# Reading the interface of a minibinder for dihydrofolate reductase

The target is dihydrofolate reductase, an enzyme of folate metabolism, and the binder is a helical protein of 64 residues. All structures and changes in binding described here are computed, not measured.

Target sequence: MHSRGSIGMIEYSIIVAAADNLAIGKENSMPWHVPEDLKLFKRRTIGNIIIMGRKTFDSIGRALPDRRTIVITSTPEKFNAVHSADNLLAVDSLAAALEVAAKTAGKQIYVAGGASIYAQAIEGASKLYLSRIPGDFEGDTYFPDFRDGSWNLESSEQHSGFILEVYLKKQ

Starting design: MKDLEDMSLDELGREFSQYAQAPSMKKYSRKLRLYHLAGNFPPEEEEALRQEVIAAIRKVKAAQ

A model of the two together, with the target as the first chain:
Amino acid sequence: MHSRGSIGMIEYSIIVAAADNLAIGKENSMPWHVPEDLKLFKRRTIGNIIIMGRKTFDSIGRALPDRRTIVITSTPEKFNAVHSADNLLAVDSLAAALEVAAKTAGKQIYVAGGASIYAQAIEGASKLYLSRIPGDFEGDTYFPDFRDGSWNLESSEQHSGFILEVYLKKQ
Amino acid sequence: MKDLEDMSLDELGREFSQYAQAPSMKKYSRKLRLYHLAGNFPPEEEEALRQEVIAAIRKVKAAQ
């Protein structure tokens, strides 16, 4: 007997830094530099699994050490032929990325963007780590409007340069 | 006032934040992001980045 289907058993979280208006980028860059948020991202992801889109991977520039990165791209074979790092793998869908990630027991799974990947991931995510950057920023890429009653704010914590908000998906 | 040459890369990152929106600073934002995300940044790359950020901040300050 299967409740919520087989894929509904894969737990994963979203990590995002977004302005008050949910902007996450403009012209392929971030409009802010918040070192403490980047250090927090590292602390959460070390020893775990990151799923991201190709553009987000390209903006970082290489596989981050000490954590596994799964890149979603329409051309995974081309990506994998060029990138041979042991902790880096490309697949062609979020579902494929989640299946690969779930094979490693005891690891947390974090979806780290970009906008199209967030849009696909938000319905199935159990937790949202939002680093909210105060202010409205003019952007061309946005995080999905998640303030539709689907999420409960679990905690809010002031940090240097951002407010960390943790949301849990409503049951 | 602490001289830029005496700042660690972490301190320079905080100093850099006030200039990060300028278009000429985008490539340094990317490099600093990698530095903070990676955790095991090679020492020679760290020093090179530190010098680049110092020069970039000085150039922006001189233009003000």

The binder's first helix lies beside target His33 and Lys39. Its second runs from target Glu27, past Ser59, to Arg67, and rests Leu37 on a hydrophobic patch formed by target Leu38, Phe41 and Leu64. Each design below alters the best design so far and is compared with it.

## Glu45 to Leu

What would you expect Glu45 to Leu to do to binding strength, if anything?

Result: Probably nothing. Glu45, on the binder's third helix, only grazes target Arg62 at this stage, and leucine makes no lasting contact, so there seems little to lose. Binder Arg14 gains a salt bridge with target Glu36, without evident benefit. Glu45 stays.

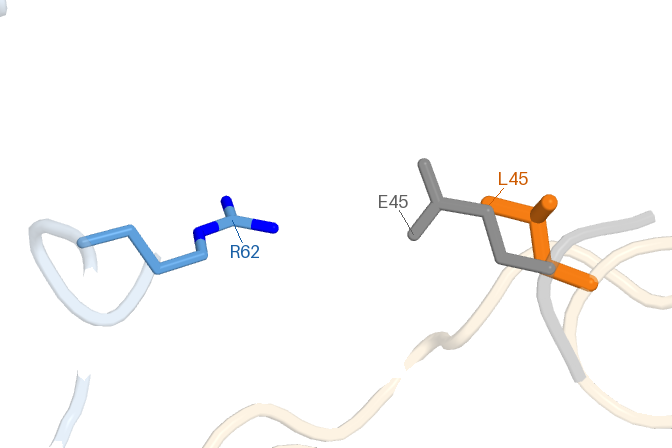
Glu45 to Leu beside target Arg62, with the old side chain in gray, the new one in orange and the target in blue. Throughout, dashed lines are the polar contacts of just the one model drawn; the text follows the consensus of the predictions, so the two can differ.

## Ala38 to Ser

Does Ala38 to Ser help or hurt?

Result: It is predicted to help, and is kept. At this second-helix position, both residues lie against target Pro65 and form a backbone hydrogen bond with Arg67. Binder Arg14 pairs with target Glu36, but it also did so in the previous design, so the contacts leave the gain unexplained.

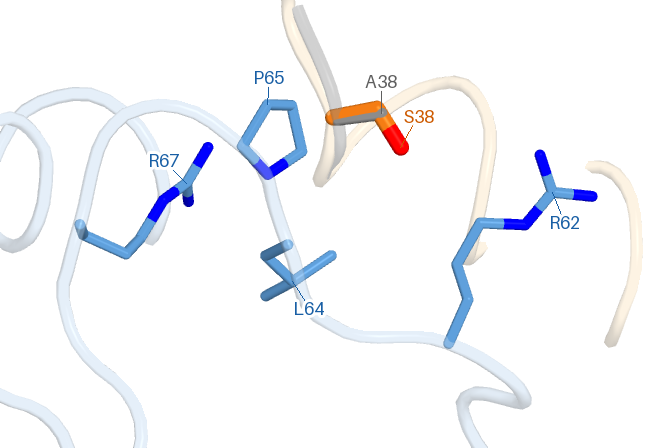
Ala38 to Ser with target Arg62, Leu64, Pro65 and Arg67.

## Gly13 to Thr

Is the Gly13 to Thr variant a stronger binder than the best design so far?

Result: No, it is predicted to be weaker. Gly13, in the first helix, skims target His33 and Pro35. Threonine presses on Pro35, as binder Arg14 now does, and binder Ser29 gains a hydrogen bond to target His33. However, binder Ser17 and Leu32 lose their hold on that histidine, suggesting that the added bulk shifts the fit.

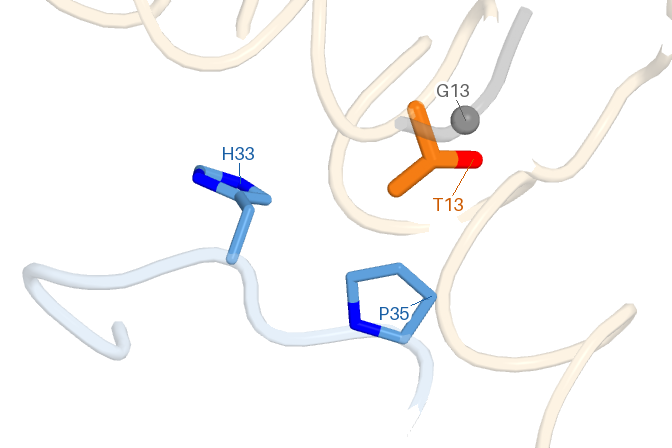
Gly13 to Thr near target His33 and Pro35.

## Glu45 to Tyr

How would you describe the impact of Glu45 to Tyr on binding?

Result: Negative, most likely. In the best design so far, Glu45 forms a salt bridge with target Arg62, which uncharged tyrosine replaces with no stable contact. The earlier leucine had no such bridge to break, which may explain the difference.

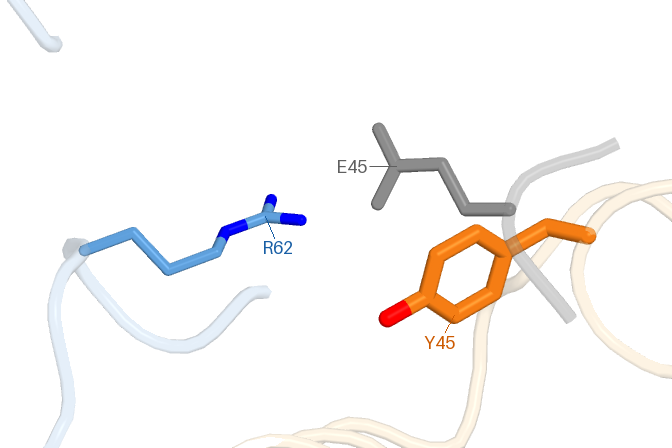
Glu45 to Tyr beside target Arg62.

## Ser17 to Leu

What do you expect Ser17 to Leu to do to binding?

Result: Probably weaken it greatly. Ser17, in the first helix, hydrogen bonds to the backbone of target His33. With leucine, the binder has no reliably modelled placement. A larger side chain may not fit so near the target's main chain.

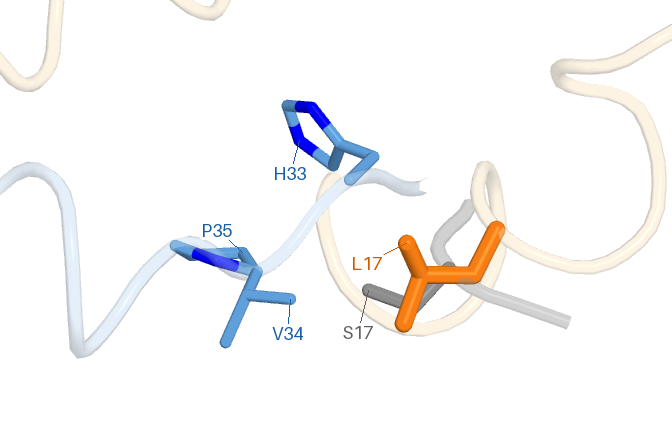
Ser17 to Leu with target His33, Val34 and Pro35.

## Asp10 to Ser

Does Asp10 to Ser help or hurt?

Result: It hurts predicted binding badly. The first-helix aspartate forms a salt bridge with target Lys39. Serine still hydrogen bonds to that lysine, so the negative charge appears to be what matters.

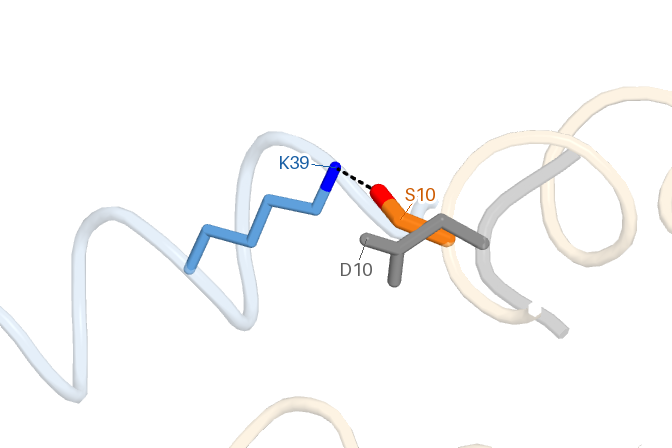
Asp10 to Ser facing target Lys39.

## Arg14 to Ser and Leu32 to Phe

Does combining Arg14 to Ser with Leu32 to Phe give a stronger binder?

Result: No, the prediction is far weaker. Arg14, in the first helix, pairs with target Glu36 while sitting near the like charge of Lys39; serine engages neither. In the second helix, Phe32 contacts target His33 just as leucine did. Either the shortened side chain or the bulkier ring could be responsible.

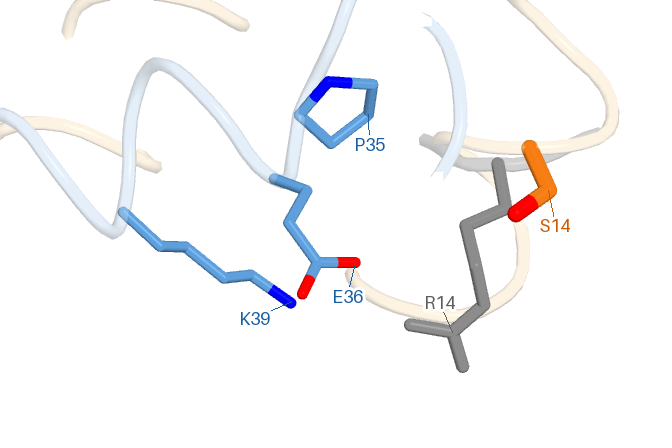
Arg14 to Ser with target Pro35, Glu36 and Lys39.

## Arg30 to Leu

How would you describe the effect of Arg30 to Leu?

Result: Strongly negative, most likely. From the second helix, Arg30 lies against target Ser59 and hydrogen bonds to the backbone of Asp58 and Ser59. Leucine, with no side-chain donor, hardly reaches Ser59, and binder Glu45 loses its bridge to target Arg62. This spot seems to favor a long hydrogen-bond donor.

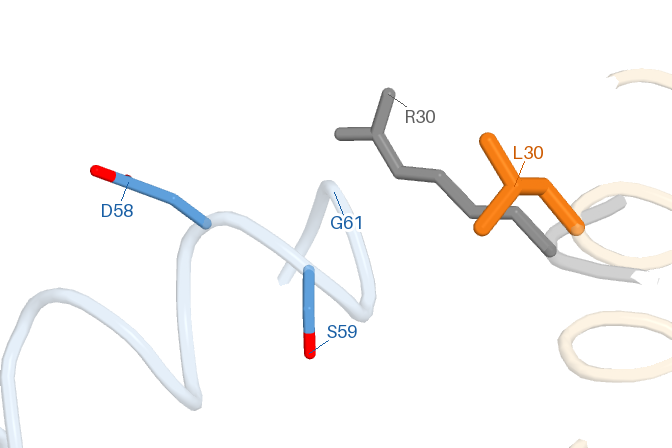
Arg30 to Leu near target Asp58, Ser59 and Gly61.

## Ser29 to Lys

What might the binder's Ser29 to Lys substitution do to binding strength?

Result: Probably strengthen it, so it is carried forward. The second-helix serine only brushes target His33. Lysine lays its chain along that histidine and hydrogen bonds to the backbone of target Met30. This extra reach apparently outweighs the lost salt bridge between binder Arg14 and target Glu36.

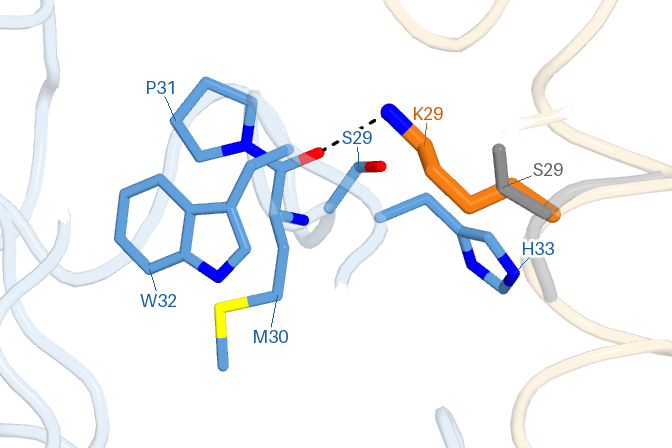
Binder Ser29 to Lys with target Ser29, Met30, Pro31, Trp32 and His33.

## Arg33 to Asp

Does Arg33 to Asp help or hurt?

Result: It is predicted to hurt severely. Both second-helix side chains touch target Leu38, and aspartate adds a hydrogen bond to target His33, but binder Glu45 loses its bridge to target Arg62. A short, negative side chain may be costly to bury beside a leucine, even with a new bond.

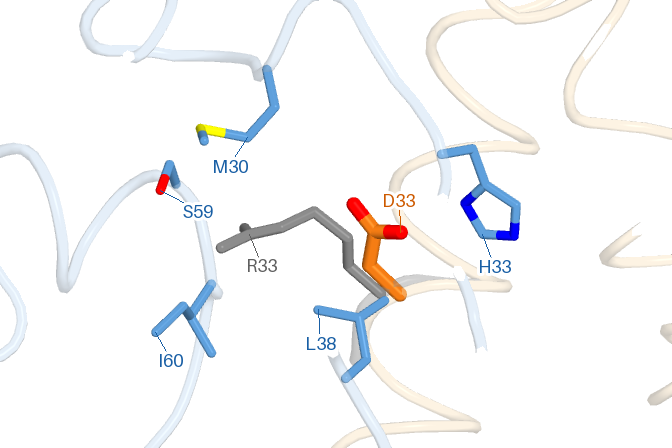
Arg33 to Asp among target Met30, His33, Leu38, Ser59 and Ile60.

## Ser17 to Tyr

Is the Ser17 to Tyr variant stronger than the best design so far?

Result: No, it is computed to be much weaker. Tyrosine trades serine's hydrogen bond to the target His33 backbone for packing against Trp32 and His33, while binder Phe16 and Lys29 stop packing on that histidine. As with leucine here, crowding is a plausible cause.

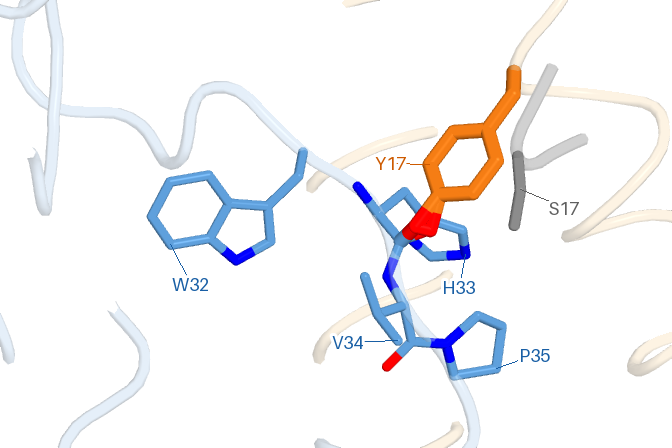
Ser17 to Tyr with target Trp32, His33, Val34 and Pro35.

## Gly13 to Ala and His36 to Tyr

What is the joint impact of Gly13 to Ala and His36 to Tyr?

Result: Very negative, most likely. Like glycine, Ala13 only skims target His33 and Pro35. Tyr36, in the second helix, keeps histidine's contacts with target Pro35 and Leu38 and adds Lys39. These contacts do not explain the drop, and neither substitution can be singled out.

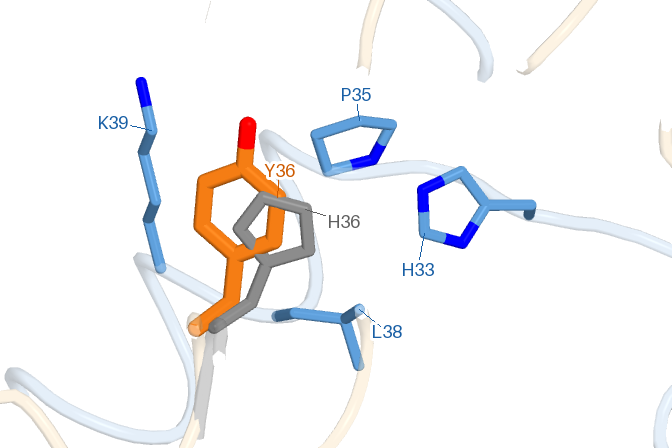
His36 to Tyr with target His33, Pro35, Leu38 and Lys39.

## Arg14 to Tyr

What would you expect from Arg14 to Tyr?

Result: Probably stronger binding, and the substitution is retained. Arg14 now merely holds a positive charge near target Lys39. Tyrosine removes that likely repulsion, rests its ring on target Pro35 and hydrogen bonds to Glu36 and Lys39. A hydroxyl can both donate and accept, which suits these oppositely charged neighbors.

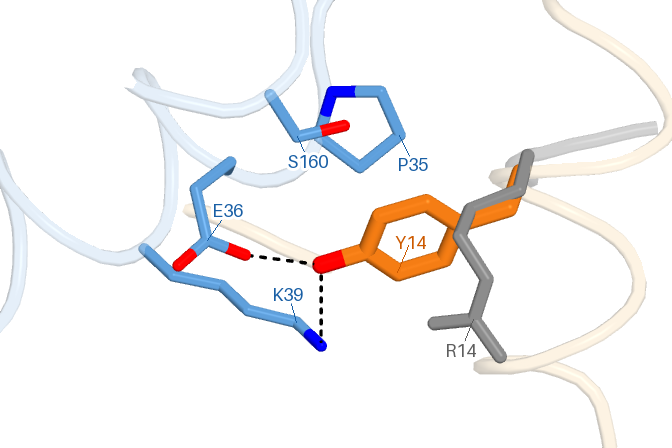
Arg14 to Tyr with target Pro35, Glu36, Lys39 and Ser160.

## Gly13 to Tyr

Does Gly13 to Tyr help or hurt?

Result: It hurts heavily in the prediction, which finds no dependable binding arrangement. Glycine sits just off target His33 and Pro35. Every design with a larger residue here has fared worse, suggesting there is little room.

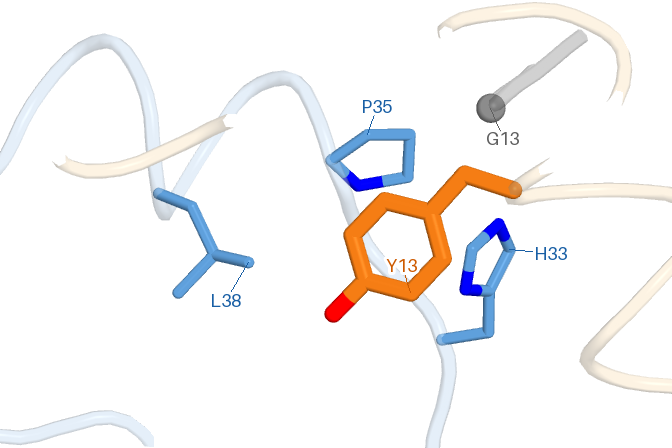
Gly13 to Tyr near target His33, Pro35 and Leu38.

## Glu45 to Pro

Is the Glu45 to Pro variant a stronger binder?

Result: No, it is expected to be far weaker. The salt bridge with target Arg62 disappears and nothing replaces it. Proline may also distort the third helix, which could explain why it costs more than tyrosine did.

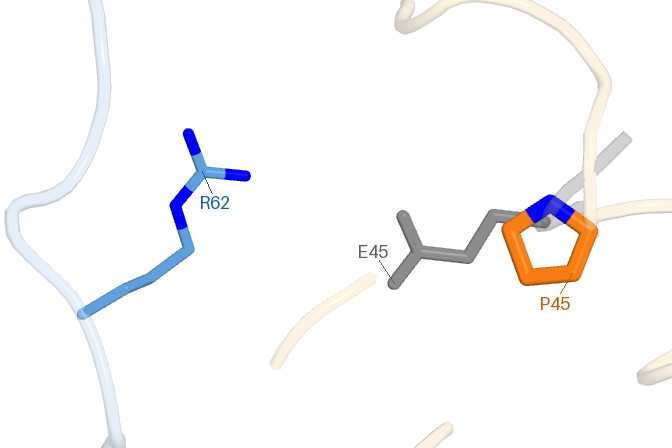
Glu45 to Pro beside target Arg62.

## Ser17 to Ala and His36 to Tyr

How would you describe the combined impact of Ser17 to Ala and His36 to Tyr?

Result: Positive, most likely, and both are kept. Ala17 gives up serine's hydrogen bond and just grazes target His33. Tyr36 extends histidine's packing from target Pro35 and Leu38 to His33 and Lys39. Binder Gly13 gains a backbone hydrogen bond to target His33, binder Tyr14 settles against target Glu36, and binder Arg33 hydrogen bonds to target Ser59.

The credit cannot be divided. Still, Tyr36 is evidently tolerated in this setting, and the Ser17 bond is dispensable, which points toward size as the trouble with leucine and tyrosine at position 17.

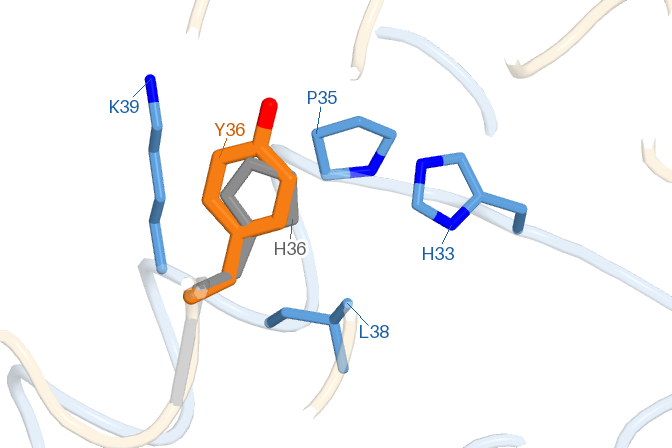
His36 to Tyr alongside target His33, Pro35, Leu38 and Lys39.

## Lys26 to Arg

What, if anything, would Lys26 to Arg do to binding?

Result: Probably nothing. The second-helix lysine hydrogen bonds to the backbone of target Glu27 and touches target Ser29. Arginine instead forms a salt bridge with Glu27, apparently an even trade. Lys26 stays.

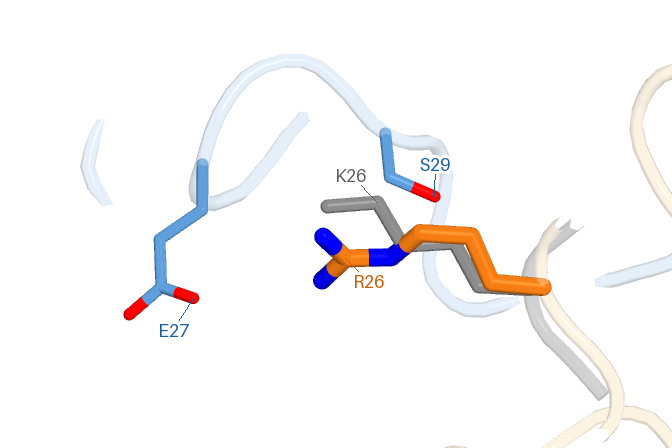
Lys26 to Arg with target Glu27 and Ser29.

## The best design

The best design carries Arg14 to Tyr, Ser17 to Ala, Ser29 to Lys, His36 to Tyr and Ala38 to Ser. Its interface is modelled with confidence, and its predicted binding is far better than the starting design's.

Final sequence: MKDLEDMSLDELGYEFAQYAQAPSMKKYKRKLRLYYLSGNFPPEEEEALRQEVIAAIRKVKAAQ

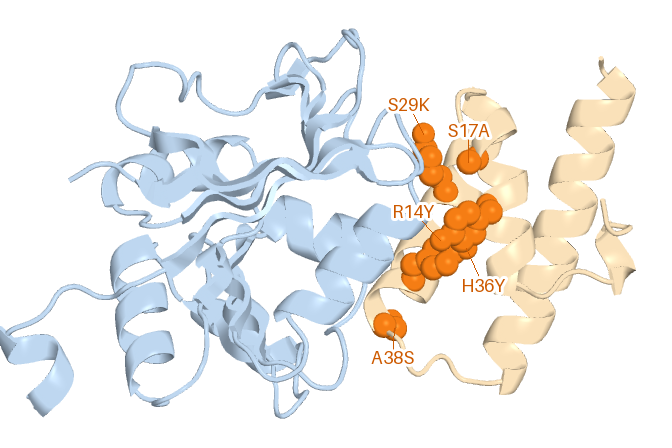
The whole final complex, with the target in pale blue, the binder in pale orange and side chains that differ from the start as orange spheres.

## What this target wants

The predictions favor a binder that surrounds target His33 and Pro35 without crowding them. Binder Phe16, Ala20, Lys29, Leu32 and Tyr36 pack around the histidine, while position 13 does best as glycine and position 17 as a small residue. Binder Leu37, never varied, covers the hydrophobic patch at target Leu38, and neighboring Ser38 is preferred over alanine for unclear reasons.

They also favor well-matched polar partners: acidic side chains at binder positions 10 and 45 for target Lys39 and Arg62, and tyrosine at binder position 14 for target Glu36 and Lys39. Long, basic side chains suit binder positions 29, 30 and 33, reaching target Met30 and Ser59, and either lysine or arginine serves at binder position 26.

On the binder, the predictions argue against bulk at 13 or 17, losing the charge at 10, leucine at 30, aspartate at 33, and tyrosine or especially proline at 45. A new contact may gain nothing if it displaces those around it.